A glutamate in a short strand near the end of the target, a DUF951 domain-containing protein from unclassified Caldilineaceae, offers its negative charge to the CDR1 and CDR2 loops of a nanobody. The structures described here are models, and whether a substitution raises or lowers binding is a computed prediction that no experiment has checked.

Target sequence: MKIHDRILVGDVVQMRKPHACGGDVWTVYRVGADIGMDCRTCGRRTMLTRRRFTHRMRRMLERGPEPPAEGQGV

Starting nanobody: QVQLQESGGGLVQAGGSLRLSCAVSGITGPIRSFYWYRQAPGKQRELVAIINSDGNPYYADSAKGRFTISRDNTKNTVYLQMDNLKPEDTAVYYCNAAVELPGYWGQGTQVTVSS

Residues are numbered sequentially along each chain, not by an antibody scheme. That glutamate is target E62, initially contacted by binder R32, S33, N52 and S53. Elsewhere, binder L47, I50 and Y58 rest against target V25, and binder Y35 and Y37 meet target R40. Every substitution is in the binder and is made on the running best.

## Mutant 1: N52A

With N52A, in CDR2, predicted binding is stronger. The asparagine lies against target E62 and hydrogen bonds to the backbone of target L61, whereas alanine only grazes them. The lost bond does not explain a gain, but a smaller side chain may let the loop settle closer. N52A becomes the running best.

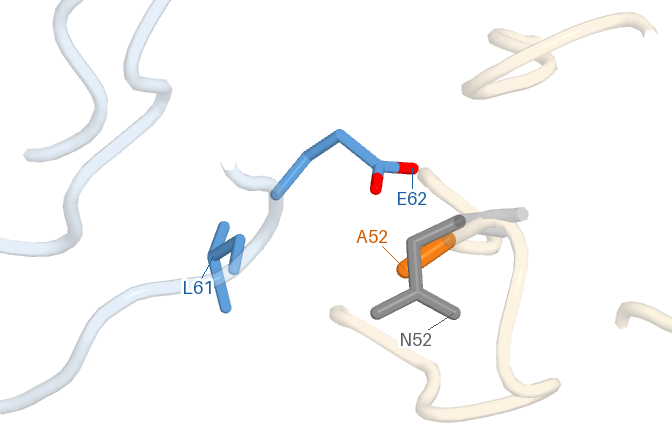
N52A beside target L61 and E62, with the old side chain gray, the new one orange and target residues blue. The close-ups each come from a single predicted structure, whose polar contacts are dashed; the text counts only contacts that most of the models share.

## Mutant 2: S33G

S33G, in CDR1, sends computed binding sharply down. Glycine has no hydroxyl to continue serine's hydrogen bond to target E62. Binder S53 also loses its backbone bond to that glutamate, and other contacts shift, with both gains and losses. The serine probably helps hold both loops around E62, and it stays.

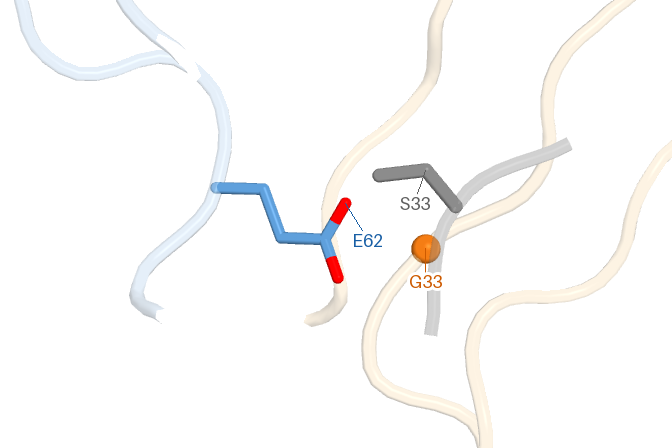
S33G near target E62.

## Mutant 3: S53R

Predicted binding is much weaker with S53R, in CDR2. Serine hydrogen bonds to target E62 through both backbone and side chain, while arginine keeps only the backbone bond. Despite the opposite charges, no salt bridge forms, perhaps because arginine is too long for so close a partner.

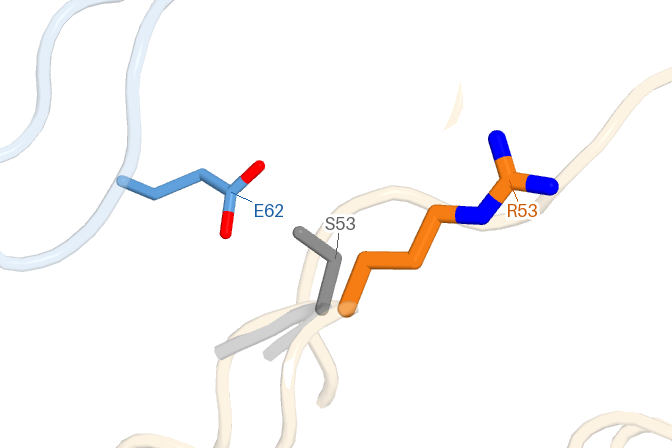
S53R next to target E62.

## Mutant 4: Y58F

Y58F, also in CDR2, brings a large drop in computed binding. Phenylalanine still covers target Q14, V25 and L61, but it lacks the hydroxyl that bonds to target D24. A new bond from binder Y37 to target R40 does not compensate, suggesting that the hydroxyl matters greatly.

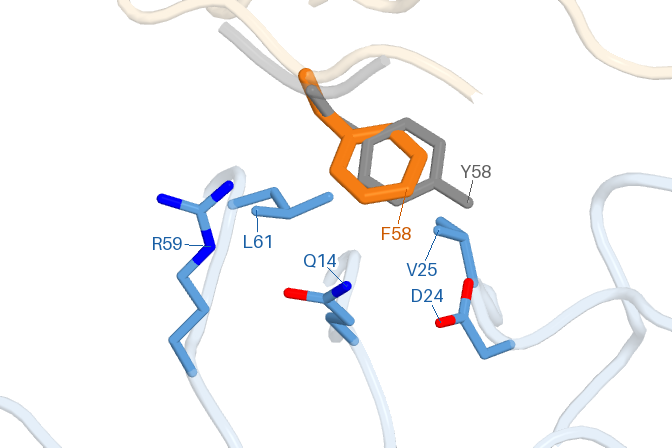
Y58F among target Q14, D24, V25, R59 and L61.

## Mutant 5: Y58S

For Y58S, predicted binding is far weaker. The mutant has no reliable modelled position on the target, so its contacts cannot be read. Serine has a hydroxyl, but presumably cannot reach target D24 or cover the surface under the ring.

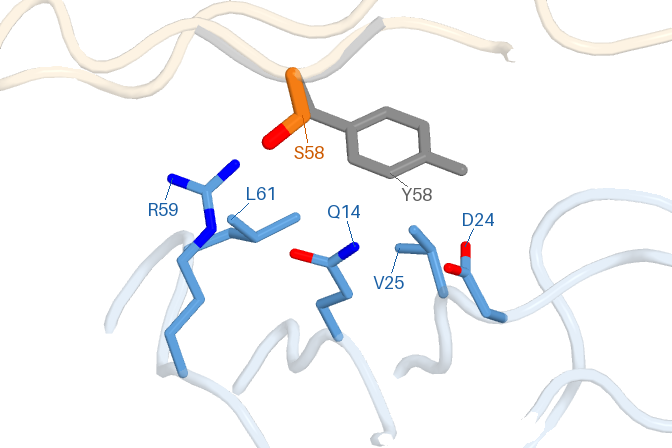
Y58S laid onto the earlier design's pose, with target Q14, D24, V25, R59 and L61.

## Mutant 6: S53Y

Computed binding falls steeply with S53Y. Tyrosine keeps neither serine's hydrogen bonding to target E62 nor any other lasting contact, and binder I50 comes away from target V25. The bulky ring probably displaces its hydroxyl, and perhaps the loop, from the glutamate.

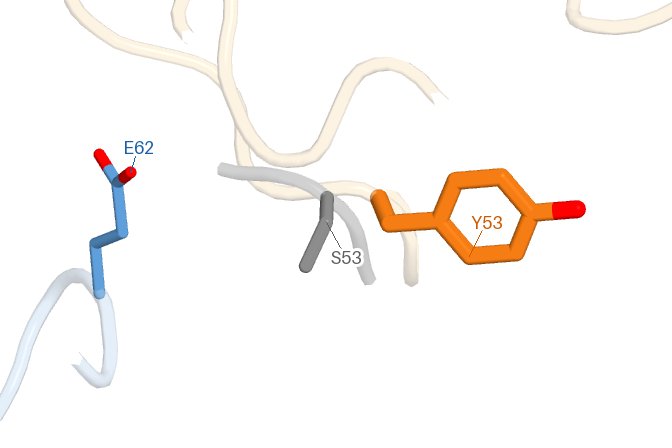
S53Y and target E62.

## Mutant 7: I50R

I50R, in CDR2, leaves predicted binding much weaker. Isoleucine makes a hydrophobic contact with target V25, and with arginine the complex cannot be modelled with confidence. A long, charged side chain is likely a poor fit for this nonpolar spot.

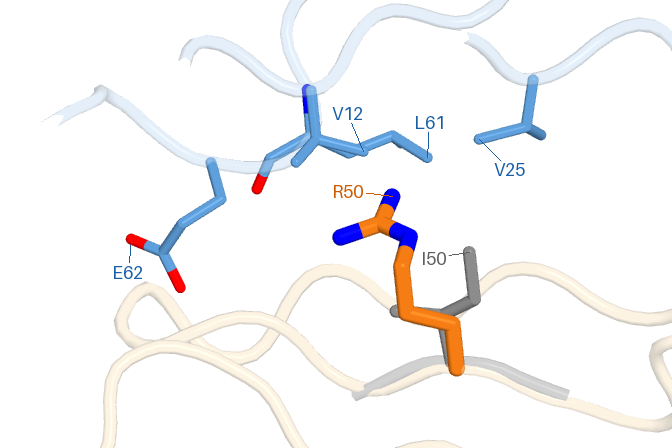
I50R overlaid on the earlier design's pose, with target V12, V25, L61 and E62.

## Mutant 8: G103D

Computed binding goes up with G103D, in CDR3. Glycine makes no lasting contact, but aspartate forms a salt bridge with target R40. Binder Y37 also gains a hydrogen bond to that arginine, and binder L101 meets target P65. Pairing the positive charge plausibly secures this side of the interface. The running best is now N52A+G103D.

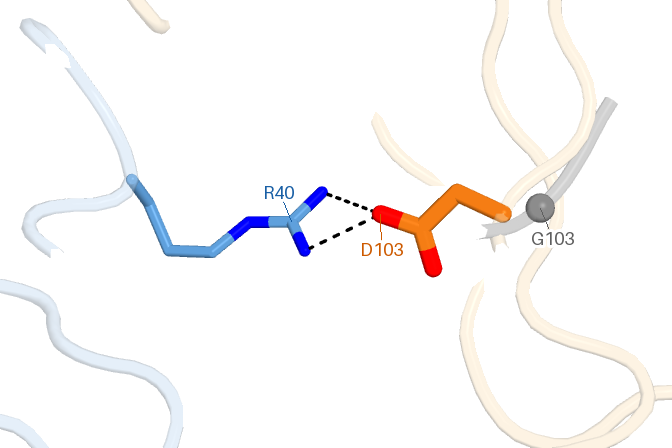
G103D beside target R40.

## Mutant 9: A98L

A98L, in CDR3, makes predicted binding weaker. Alanine has no regular target partner, and leucine merely brushes target V12. Meanwhile binder L101 leaves target V9 and P65, and binder S33 stays against target E62 but loses its hydrogen bond. The added bulk seems to unsettle its neighbours for little return.

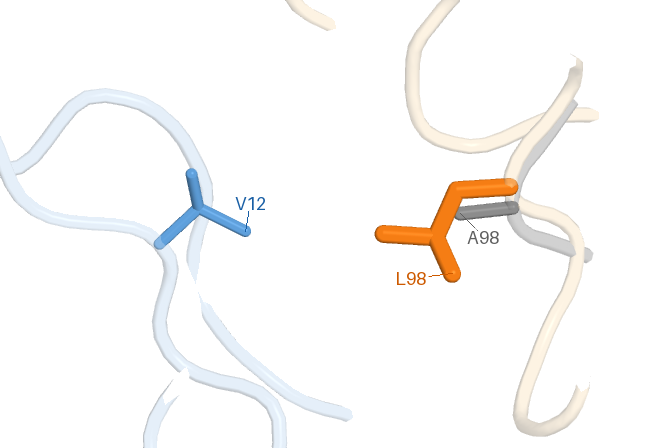
A98L near target V12.

## Mutant 10: A52L

With A52L, computed binding goes down a long way. Leucine presses on target L61, which alanine only skims. However, binder R32 loses target P65, binder L47 loses target V25, and the backbone of binder P57 no longer bonds to target R59, while binder L101 picks up target G10. Together with N52A, this suggests that position 52 has little room.

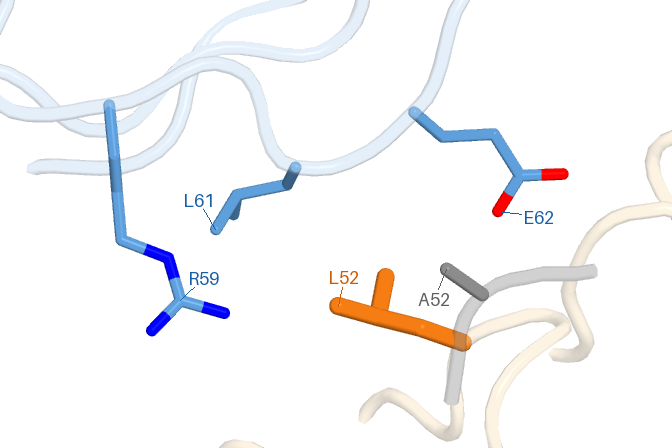
A52L with target R59, L61 and E62.

## Mutant 11: Y58S

Y58S, now on the N52A+G103D background, again gives far weaker predicted binding. Serine hydrogen bonds to target R59, but gives up the bond to target D24 and the packing against target Q14, V25 and L61. The new polar contact appears to be a poor exchange.

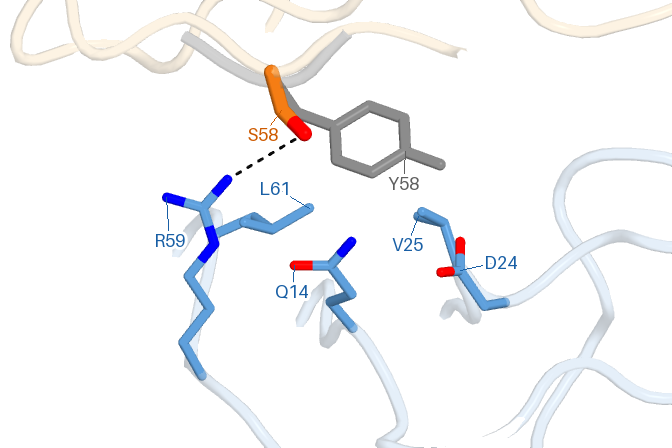
Y58S amid target Q14, D24, V25, R59 and L61.

## Mutant 12: S53Q

S53Q lowers computed binding greatly. Glutamine is polar, yet it holds no stable contact with target E62 or any other target residue. Binder R32 gains a salt bridge to E62, and binder L101 loses target V9. As with arginine and tyrosine, the replacement is probably too long to do serine's job.

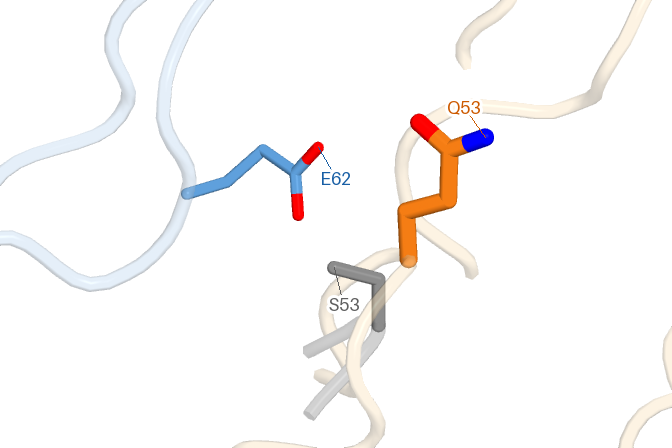
S53Q close to target E62.

## Mutant 13: N56I

Predicted binding is much weaker for N56I, in CDR2. Both side chains make only glancing contact with target R59, but the neighbouring binder P57 loses its backbone bond to that residue. A branched, nonpolar side chain may distort the loop or sit poorly in these polar surroundings.

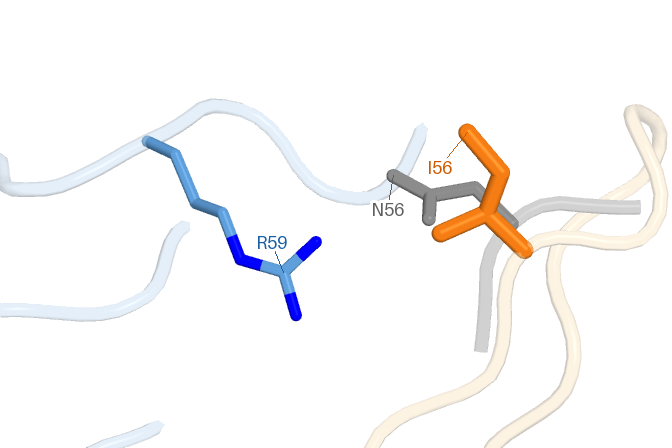
N56I beside target R59.

## Mutant 14: Y58T

Y58T causes a steep fall in computed binding. Like serine, threonine bonds to target R59 and abandons target Q14, D24, V25 and L61. Binder P57 loses its backbone bond to R59 too. The variants at position 58 suggest that ring and hydroxyl are needed together.

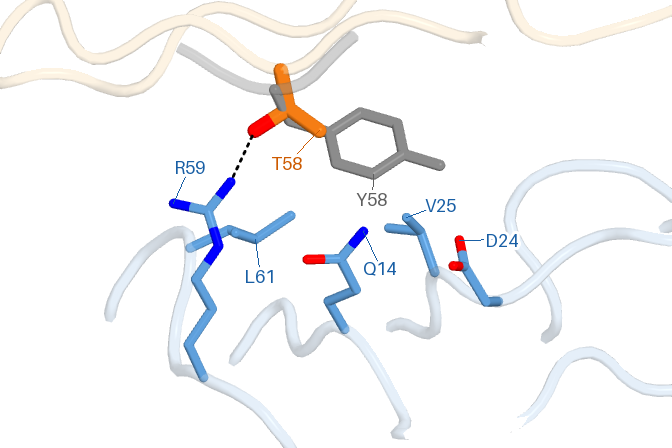
Y58T with target Q14, D24, V25, R59 and L61.

## Mutant 15: S33Y

With S33Y, predicted binding is far weaker. No dependable model of the complex emerges, so the cause is uncertain, but a large ring is unlikely to fit where serine bonds to target E62. Given the glycine result, this position seems to need a side chain both small and polar.

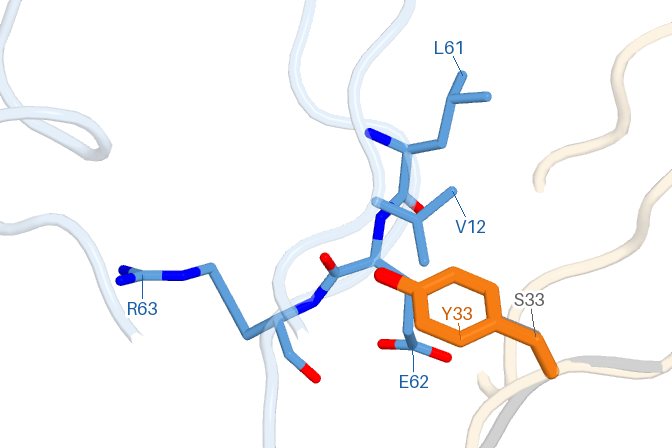
S33Y placed on the earlier design's pose, with target V12, L61, E62 and R63.

## Mutant 16: N56Q

N56Q leaves computed binding about the same. Where asparagine only brushes target R59, glutamine lies against it and hydrogen bonds to it and to the backbone of target L61. These additions bring no clear gain, possibly because ordering a flexible side chain and stripping its water offset them. The running best keeps N56.

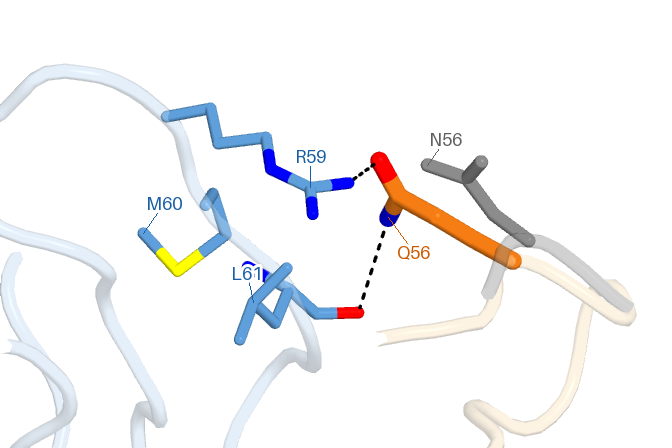
N56Q near target R59, M60 and L61.

## Mutant 17: P57I

Predicted binding is stronger with P57I, in CDR2. Isoleucine keeps proline's backbone bond to target R59 and adds no contact of its own. Next door, binder N56 now hydrogen bonds to R59 and the backbone of target M60, and rests on target L61. Removing proline's constraint may let the loop fit the target strand better. P57I is carried forward.

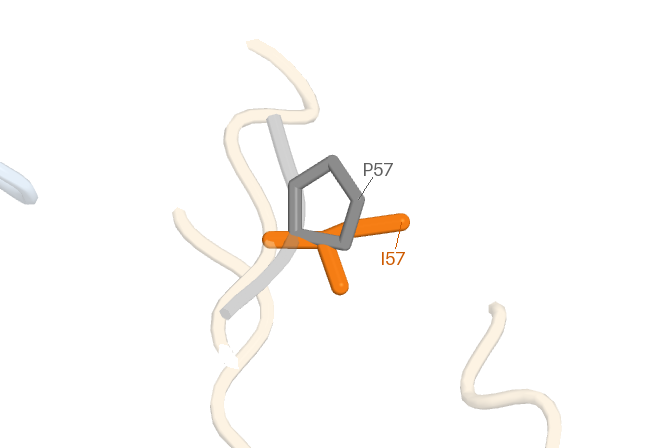
P57I, with no target residue close enough to be drawn.

## What the predictions favor

The best design overall is N52A+P57I+G103D. Its predicted binding is much stronger than that of the starting nanobody, and its interface is modelled with confidence.

Final nanobody: QVQLQESGGGLVQAGGSLRLSCAVSGITGPIRSFYWYRQAPGKQRELVAIIASDGNIYYADSAKGRFTISRDNTKNTVYLQMDNLKPEDTAVYYCNAAVELPDYWGQGTQVTVSS

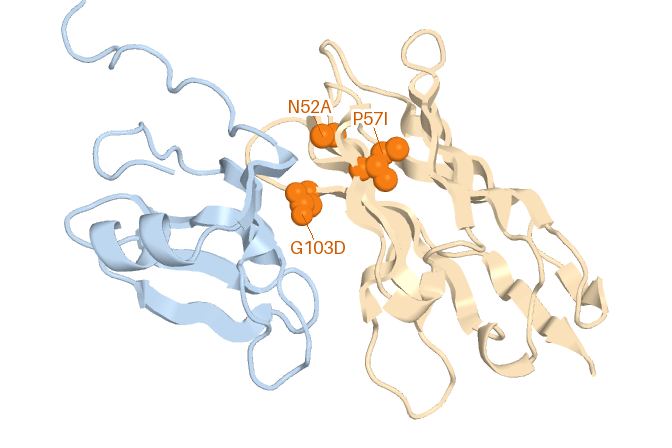
The whole final complex, with the target pale blue, the binder pale orange and the side chains that differ from the start as orange spheres.

Around target E62, the predictions favor small side chains: serines at binder positions 33 and 53 for hydrogen bonding, and alanine at 52. Binder R32, never varied here, lies along target E62, G64 and P65.

At target V25, they favor the nonpolar binder I50 and a tyrosine at 58, whose ring also covers target Q14 and L61 while its hydroxyl reaches target D24. Along target R59 to L61, they favor an amide side chain at binder position 56 and isoleucine over proline at 57. For target R40, they favor an aspartate at binder position 103, joining binder Y35, Y37 and N96.

The changes to avoid, by these predictions, are added bulk at binder positions 33, 52, 53 and 98, loss of the hydroxyl at 33 or 58, loss of the ring at 58, arginine at 50 and isoleucine at 56.